The target is a bacterial putative pterin-4-alpha-carbinolamine dehydratase.

Target sequence: MGKVQPLSRSEVDDALKGMKDWRLENDSLKAVFTFKDFKNAFDFMRKVAQIAEEMNHHPAWSNVYNKVTFALYTHDAGNKVSEKDVALARRVSGLLQAS

Starting nanobody, numbered sequentially along the chain: QWQLVESGGGLVQAGGSLRLSCTASGRTSSRYMMGWYRQTAGNEREWVAYIDDSGDTNYADSVKGRFTISRDNAKNTVYLQMNSLKPEDTAVYYCAAAKAGVISTFKNGRPDSWGQGTPVTVSS

This is the structural model for those sequences.
């Protein structure tokens, strides 16, 4: 059903060279971020939610206390990694850096 | 970004003490945490300690009880008091800074800024 092409393994590996927070696991981009407390974790999640809405691409994610866990894949790409996942991953990591 | 300048490294005998300093300068619009990493030849930098914008501290198990990190906000300076030094503490010590509130990026060796390093040698 996908009108979105999944990235090849080599394309994902190349993207990951610039994305130290993320790894490829089970056809998804995975990351875990740890915050000082729940308030900081949730504030981060609110910002990610806004990005997800802007991109119309939403993560599979969970939050337990001060940890936020991501699994990024694209349903329309056969539940594999697409450019949408790479783009979202980059923007999520960008929230964690000083500007 | 921040510019970070370390000082205080040197040669010391086992059981001795050293105090490292790191002064931050430059423009920043974010609250930040600061800390220390160290690196031995052929190895990746390892996290040692941090102090956040609230003054809360955290230490690697290998230095807990022997090292104390502190902060003088008026001087934008962080100190690492290193007591009971051991030969295995020999390393180049790097000051680092990162956005406050995010522990994993700092502890996983991905702060926003690094100093140039100050070598510490602990002789037996």
């Amino acid at each position: 059903m996908g009108k979105v092409q999944p990235l090849s393994r080599s394309e994902v590996d190349d993207a990951l060279k610039g994305m130290k927070d993320w790894r490829l696991e089970n056809d998804s981009l995975k990351a875990v971020f740890t915050f000082k407390d729940f308030k900081n974790a949730f504030d981060f999640m609110r910002k990610v939610a806004q990005i997800a809405e802007e991109m119309n691409h939403h993560p599979a994610w969970s939050n337990v206390y001060n940890k936020v866990t991501f699994a990024l894949y694209t349903h329309d790409a056969g539940n594999k990694v697409s450019e949408k996942d790479v783009a979202l991953a980059r923007r999520v990591s960008g929230l964690l850096q000083a500007s | 970004q921040w510019q970070l300048v370390e000082s205080g490294g040197g040669l010391v005998q086992a059981g001795g003490s050293l105090r490292l300093s790191c002064t931050a300068s430059g423009r920043t619009s974010s609250r930040y945490m600061m800390g220390w990493y160290r690196q031995t030849a052929g190895n990746e930098r390892e996290w040692v300690a941090y102090i956040d914008d609230s003054g809360d501290t955290n230490y690697a198990d290998s230095v807990k009880g022997r090292f104390t990190i502190s902060r003088d906000n008026a001087k934008n300076t962080v100190y690492l008091q290193m007591n009971s030094l051991k030969p295995e503490d020999t390393a180049v010590y790097y000051c680092a800074a990162a956005k406050a509130g995010v522990i994993s990026t700092f502890k996983n060796g991905r702060p926003d800024s690094w100093g140039q390093g100050t070598p510490v040698t602990v002789s037996s």

All structures and effects on binding described here are computed rather than measured.

## Candidate 1: Positions 99 and 102

Together, the CDR3 replacements p.Lys99Tyr and p.Val102Met greatly underperform the starting design in silico. Originally, binder Lys99 hydrogen-bonds to the backbone of target Leu95 and rests against Gln97, while binder Val102 meets target Phe35 and Leu96. The variant has no reliable pose. Added bulk may be responsible, but neither replacement can be singled out.

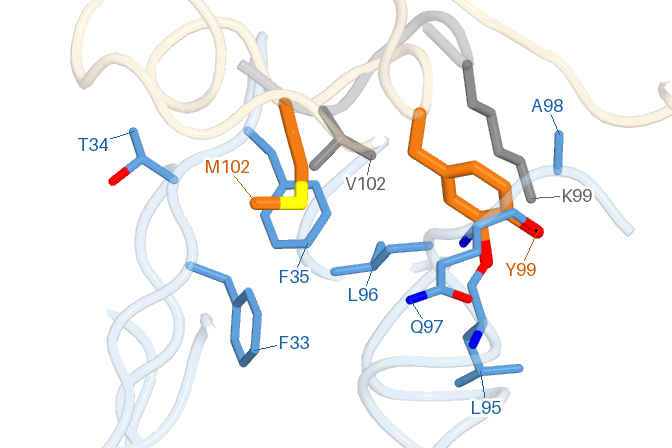
Replacements p.Lys99Tyr and p.Val102Met, with old side chains gray, new ones orange, and target residues including Phe35, Leu95 and Leu96 blue. These views use one predicted model apiece and draw its polar contacts as dashes; only those that persist from model to model count as bonds in the text.

## Candidate 2: Positions 52 and 53

The calculation strongly disfavors p.Asp52Phe with p.Asp53Glu in CDR2. In the starting design, Asp52 forms a salt bridge with target Lys36, which Asp53 only grazes. The variant cannot be placed with confidence. Losing the charge at 52 is a plausible cause, though the longer acid at 53 could contribute.

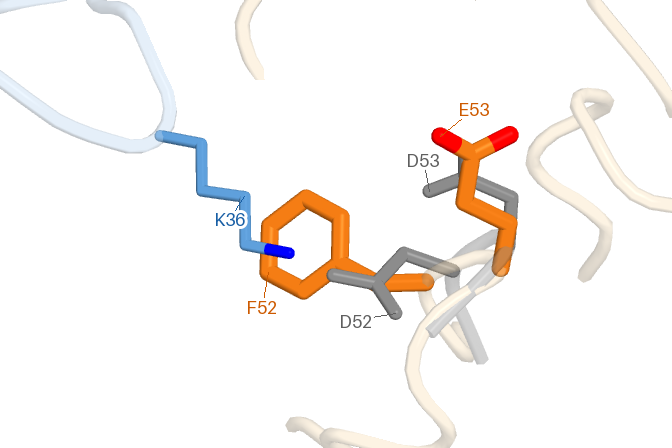
Replacements p.Asp52Phe and p.Asp53Glu, laid onto the earlier design's pose beside target Lys36.

## Candidate 3: Positions 99 and 103

With p.Lys99Thr and p.Ile103Phe, the nanobody is predicted to bind much more weakly than the start. In CDR3, Ile103 pairs its backbone with that of target Thr34 and lies against Phe35 and Lys36. No dependable complex emerges. The ring may fit poorly there, or threonine may fall short of the surface that binder Lys99 reaches.

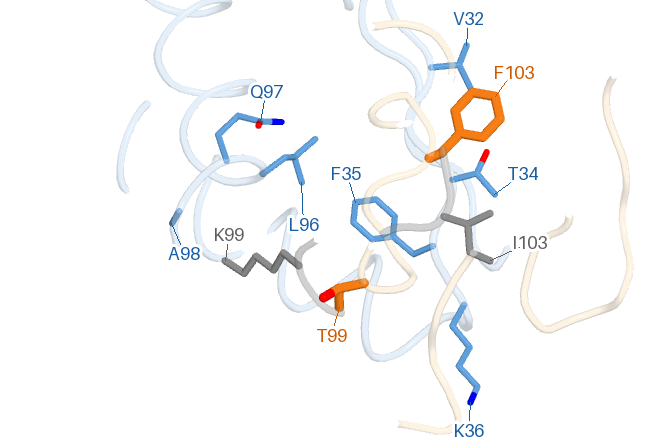
Replacements p.Lys99Thr and p.Ile103Phe near target Thr34, Phe35, Lys36 and Gln97.

## Candidate 4: Position 99

On its own, p.Lys99Ala is computed to be highly unfavorable relative to the start. It removes a positive charge close to target Lys47, which should ease repulsion, yet leaves the pose uncertain. The long lysine's contacts with target Leu95 and Gln97 appear to outweigh its electrostatic cost.

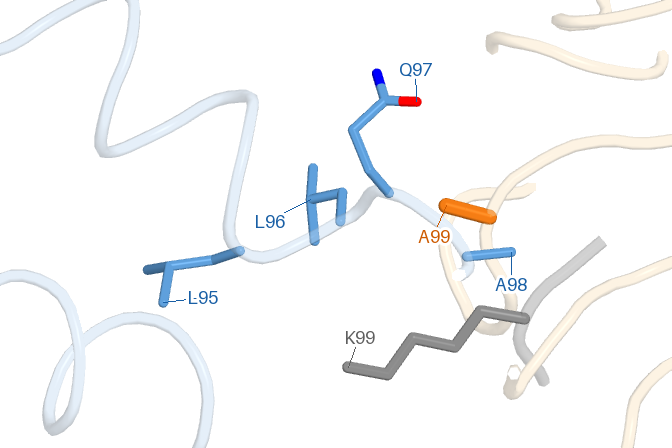
Replacement p.Lys99Ala beside target Leu95, Leu96, Gln97 and Ala98.

## Candidate 5: Position 52

The replacement p.Asp52Trp underperforms the start by a wide margin in silico. Tryptophan cannot reproduce the salt bridge to target Lys36, and no convincing pose results. Because binder Asp53 is unchanged, an aromatic at 52 is enough to do the damage, whether through lost charge or added bulk.

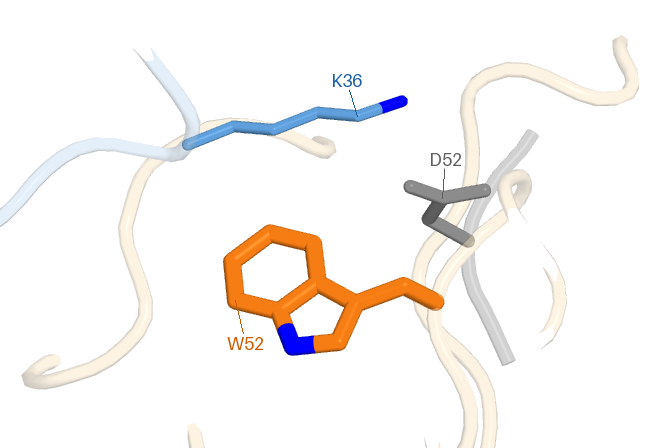
Replacement p.Asp52Trp beside target Lys36.

## Candidate 6: Position 104

Compared with the start, p.Ser104Thr is disfavored by the calculation. This CDR3 serine lies against Phe33 and Thr34 on a target strand and hydrogen-bonds to the Thr34 backbone. Threonine keeps the hydroxyl, but the variant's placement is unreliable, suggesting little room for an extra methyl group.

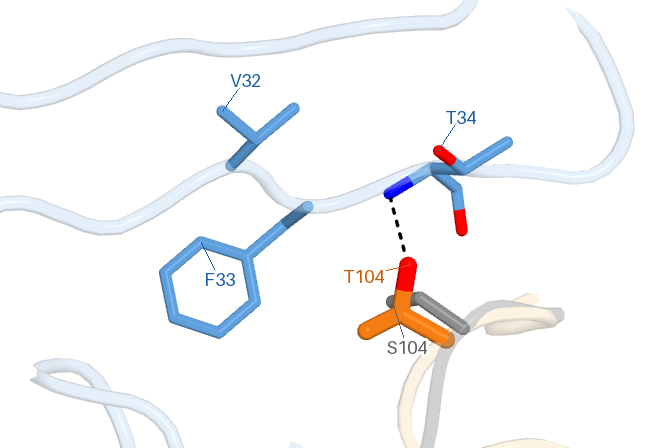
Replacement p.Ser104Thr alongside target Val32, Phe33 and Thr34.

## Candidate 7: Position 105

With p.Thr105Gln, the nanobody is predicted to bind more tightly than the start. This CDR3 position keeps its contact with target Leu96 and gains a hydrogen bond to Asp21, probably because glutamine's longer side chain brings a donor within reach of the carboxylate. Binder Lys99 also gains contact with target Ala98. This becomes the best design so far, and Gln105 is carried forward.

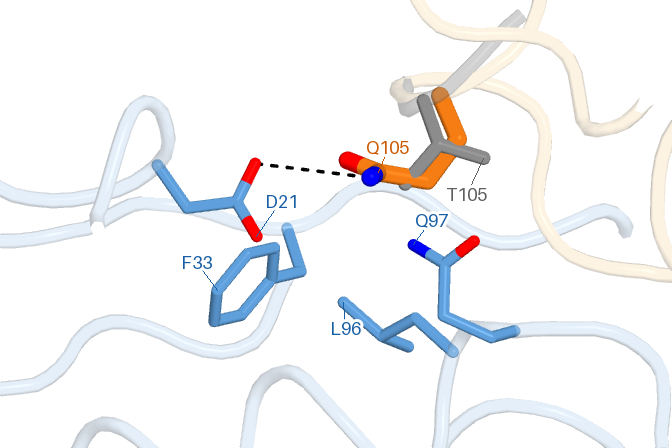
Replacement p.Thr105Gln among target Asp21, Phe33, Leu96 and Gln97.

## Candidate 8: Position 112

The CDR3 replacement p.Asp112Ser is computed to be about neutral against the best design so far. Serine preserves the hydrogen bond to the backbone of target Ala98 and adds one to Gln97, but loses the packing against that alanine. Binder Ser30 also gains a hydrogen bond to target Ser99. Gains and losses may cancel, and the design stays as it was.

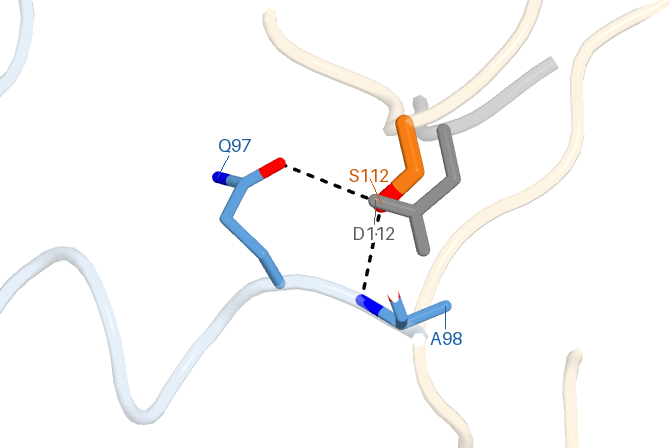
Replacement p.Asp112Ser beside target Gln97 and Ala98.

## Candidate 9: Position 103

Much weaker binding than for the best design so far is predicted with p.Ile103Glu. Isoleucine covers target Thr34, Phe35 and Lys36, whereas the glutamate variant has no trustworthy pose. Despite the nearby lysine, this position seems to need nonpolar packing more than a negative charge.

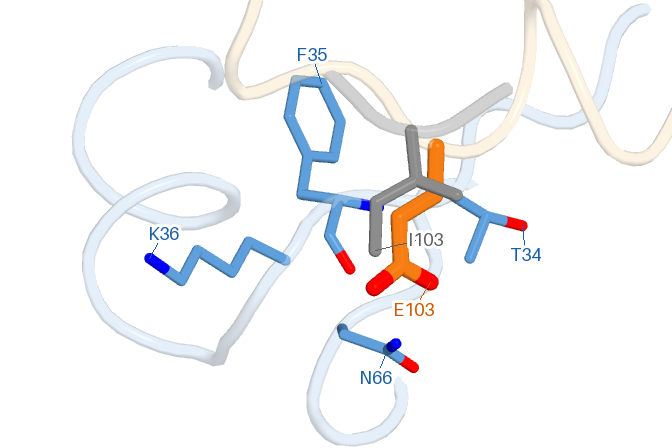
Replacement p.Ile103Glu near target Thr34, Phe35, Lys36 and Asn66.

## Candidate 10: Position 56

In CDR2, p.Asp56Asn is strongly disfavored by the calculation. Asp56 forms a salt bridge with target Lys36 in the best design so far, and the variant cannot be positioned reliably. Asparagine is nearly the same size but neutral, so charge is the likely explanation.

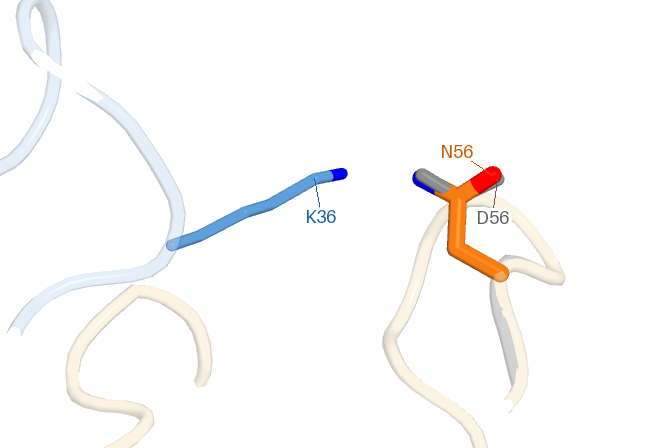
Replacement p.Asp56Asn, laid onto the earlier design's pose beside target Lys36.

## Candidate 11: Position 110

The replacement p.Arg110Leu greatly underperforms the best design so far in silico. Arg110, in CDR3, leans on target Lys20 and forms a salt bridge with Asp21. Leucine offers neither the reach nor the charge, which may explain why no clear pose is found.

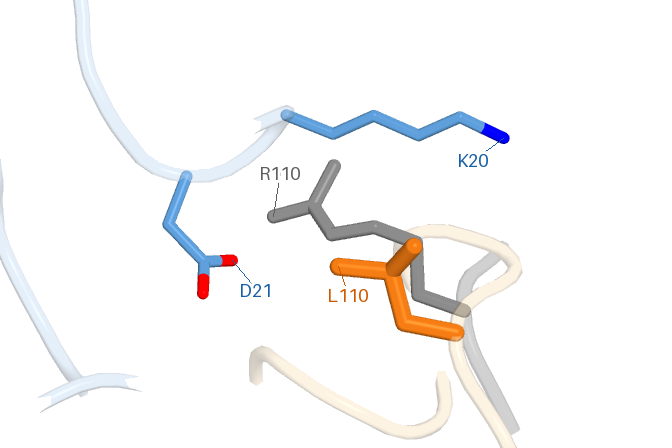
Replacement p.Arg110Leu beside target Lys20 and Asp21.

## Candidate 12: Position 110

At the same site, p.Arg110Met is computed to be highly unfavorable. Methionine better mimics arginine's flexible stem, yet the complex is again uncertain. A long nonpolar chain apparently cannot stand in for the charge pairing with target Asp21.

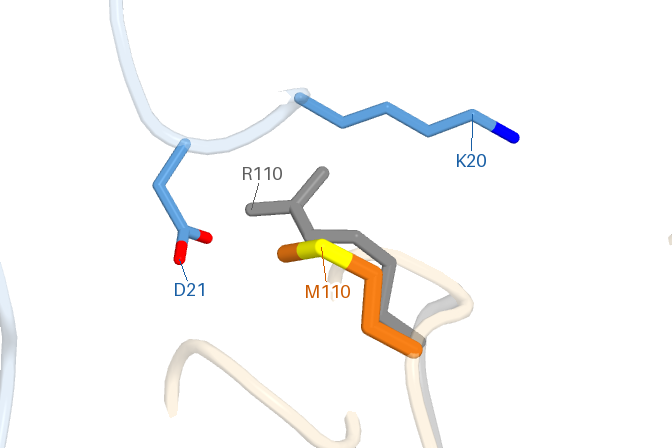
Replacement p.Arg110Met beside target Lys20 and Asp21.

## Candidate 13: Position 104

A nanobody carrying p.Ser104Asn is predicted to bind far more weakly than the best design so far. Serine's close fit against target Phe33 and Thr34 gives way to an unresolved pose. Asparagine and threonine are both polar but larger than serine, which points to a size limit beside this strand.

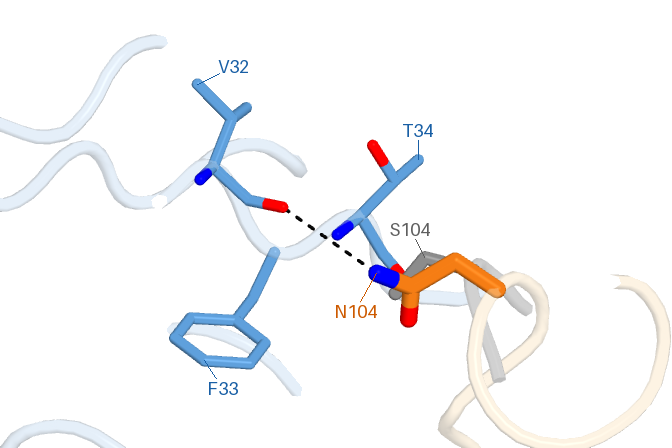
Replacement p.Ser104Asn alongside target Val32, Phe33 and Thr34.

## Candidate 14: Positions 98 and 112

The CDR3 pair p.Ala98Gly and p.Asp112Ser outperforms the best design so far in silico. Binder Ala98 has no steady target contact, and the glycine only brushes the target's own Ala98. Ser112 again hydrogen-bonds to target Gln97 and the backbone of target Ala98, but now also retains the packing that aspartate had there.

Since p.Asp112Ser alone is about neutral, glycine appears to matter, alone or in combination, perhaps by letting the loop settle more comfortably. Both replacements are carried forward.

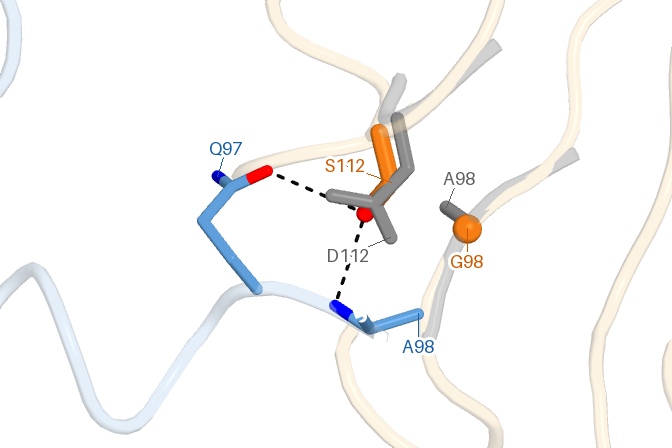
Replacements p.Ala98Gly and p.Asp112Ser near target Gln97 and Ala98.

## Candidate 15: Position 101

Against the updated best design so far, p.Gly101Ser is heavily disfavored by the calculation. Gly101 in CDR3 makes a backbone-to-backbone hydrogen bond with target Lys36, and the variant lacks a credible pose. Even a small side chain may crowd this approach or resist a backbone conformation that glycine adopts easily.

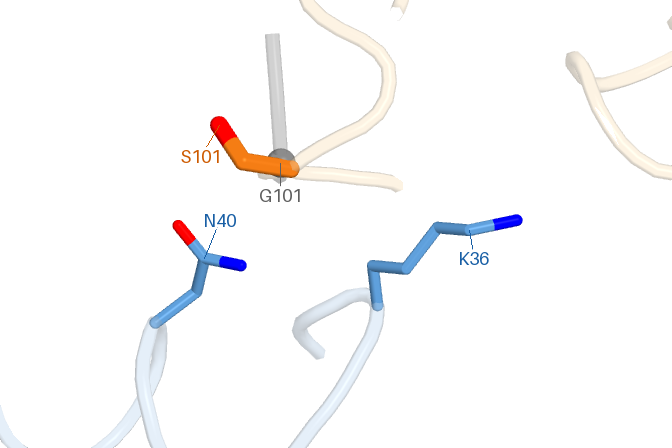
Replacement p.Gly101Ser near target Lys36 and Asn40.

## Candidate 16: Position 99

Predicted binding becomes much weaker with p.Lys99Ser. In the best design so far, Lys99 runs along target Leu96, Gln97 and Ala98 and hydrogen-bonds to the Leu95 backbone. The serine variant has no secure placement. Like alanine, serine is probably too short to cover this stretch.

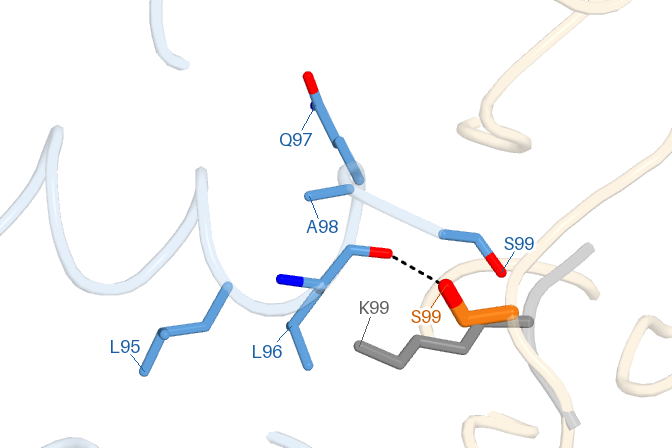
Replacement p.Lys99Ser beside the target segment from Leu95 to Ser99.

## Candidate 17: Positions 99 and 105

Combining p.Lys99Ala with p.Gln105Asn is computed to be very unfavorable relative to the best design so far. No reliable pose shows whether the shorter asparagine still reaches target Asp21 and Leu96 as glutamine does. Because p.Lys99Ala alone is so damaging in candidate 4, this result says little about Asn105.

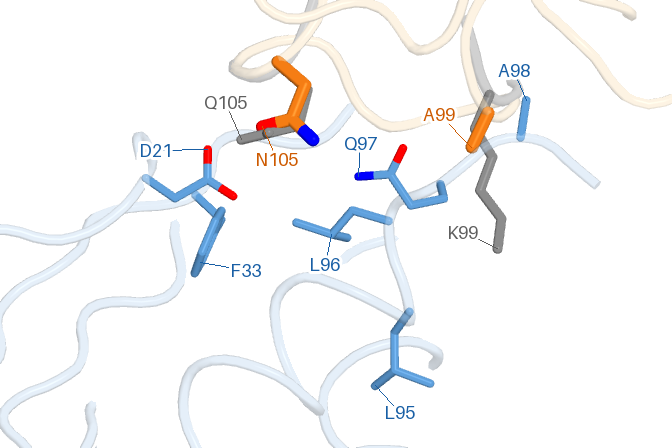
Replacements p.Lys99Ala and p.Gln105Asn near target Asp21, Leu95, Leu96 and Gln97.

## Candidate 18: Position 110

In silico, p.Arg110Tyr underperforms the best design so far. Tyrosine still rests on target Lys20 but loses arginine's packing and salt bridge with Asp21. Binder Gln105 gains packing against target Asp21 and a hydrogen bond to Gln97, apparently without making up the loss. As with leucine and methionine, the missing positive charge is the likely cause.

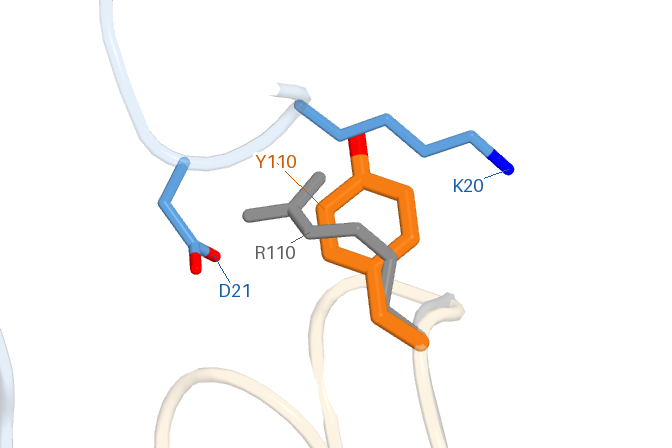
Replacement p.Arg110Tyr beside target Lys20 and Asp21.

## Candidate 19: Position 54

The calculation favors p.Ser54Asp over the best design so far. At this CDR2 position, a hydrogen bond to target Lys36 becomes a salt bridge, plausibly a better match for the lysine's positive charge. Binder Tyr32 also gains a hydrogen bond to the backbone of target Ser99. The replacement is kept.

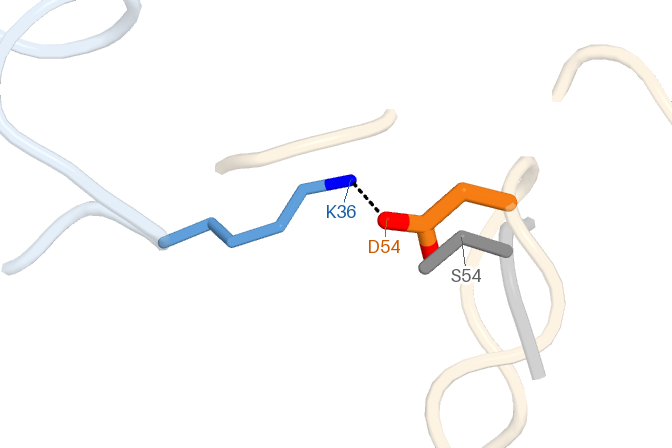
Replacement p.Ser54Asp beside target Lys36.

## The resulting design and what the predictions favor

Candidate 19 is the best overall. It carries p.Ser54Asp, p.Ala98Gly, p.Thr105Gln and p.Asp112Ser, has a confidently modelled interface, and far outperforms the start in silico.

Final sequence: QWQLVESGGGLVQAGGSLRLSCTASGRTSSRYMMGWYRQTAGNEREWVAYIDDDGDTNYADSVKGRFTISRDNAKNTVYLQMNSLKPEDTAVYYCAAGKAGVISQFKNGRPSSWGQGTPVTVSS

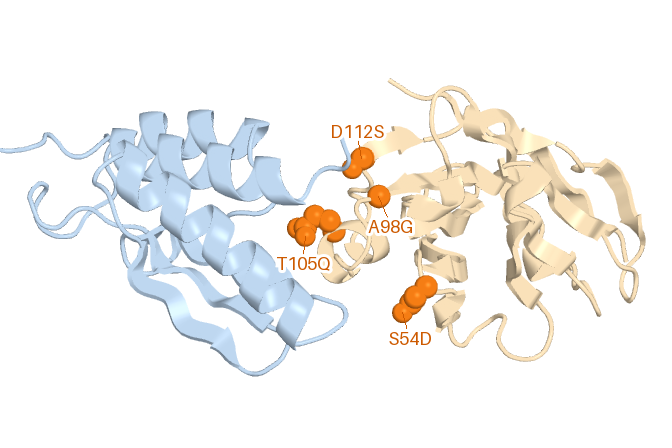
The whole final complex, with the target pale blue, the binder pale orange, and side chains that differ from the start as orange spheres.

The predictions favor acidic CDR2 side chains around target Lys36. In the final model, Asp52, Asp53 and Asp54 form the salt bridges. Asp56 does so in earlier designs, where neutralizing it is strongly disfavored.

Along target Phe33 to Lys36, they favor CDR3 backbone pairing with closely fitted residues: glycine at 101, nonpolar valine and isoleucine at 102 and 103, and a small serine at 104. Target Asp21 is best served by a positive Arg110 and a long hydrogen-bond donor, Gln105. The target's C-terminal segment suits the binder's long Lys99, together with Ser112 when Gly98 accompanies it.

The changes to avoid, on these predictions, are an aromatic at binder position 52, a short residue at 99, added bulk at 101 or 104, an acid at 103, and an uncharged residue at 110.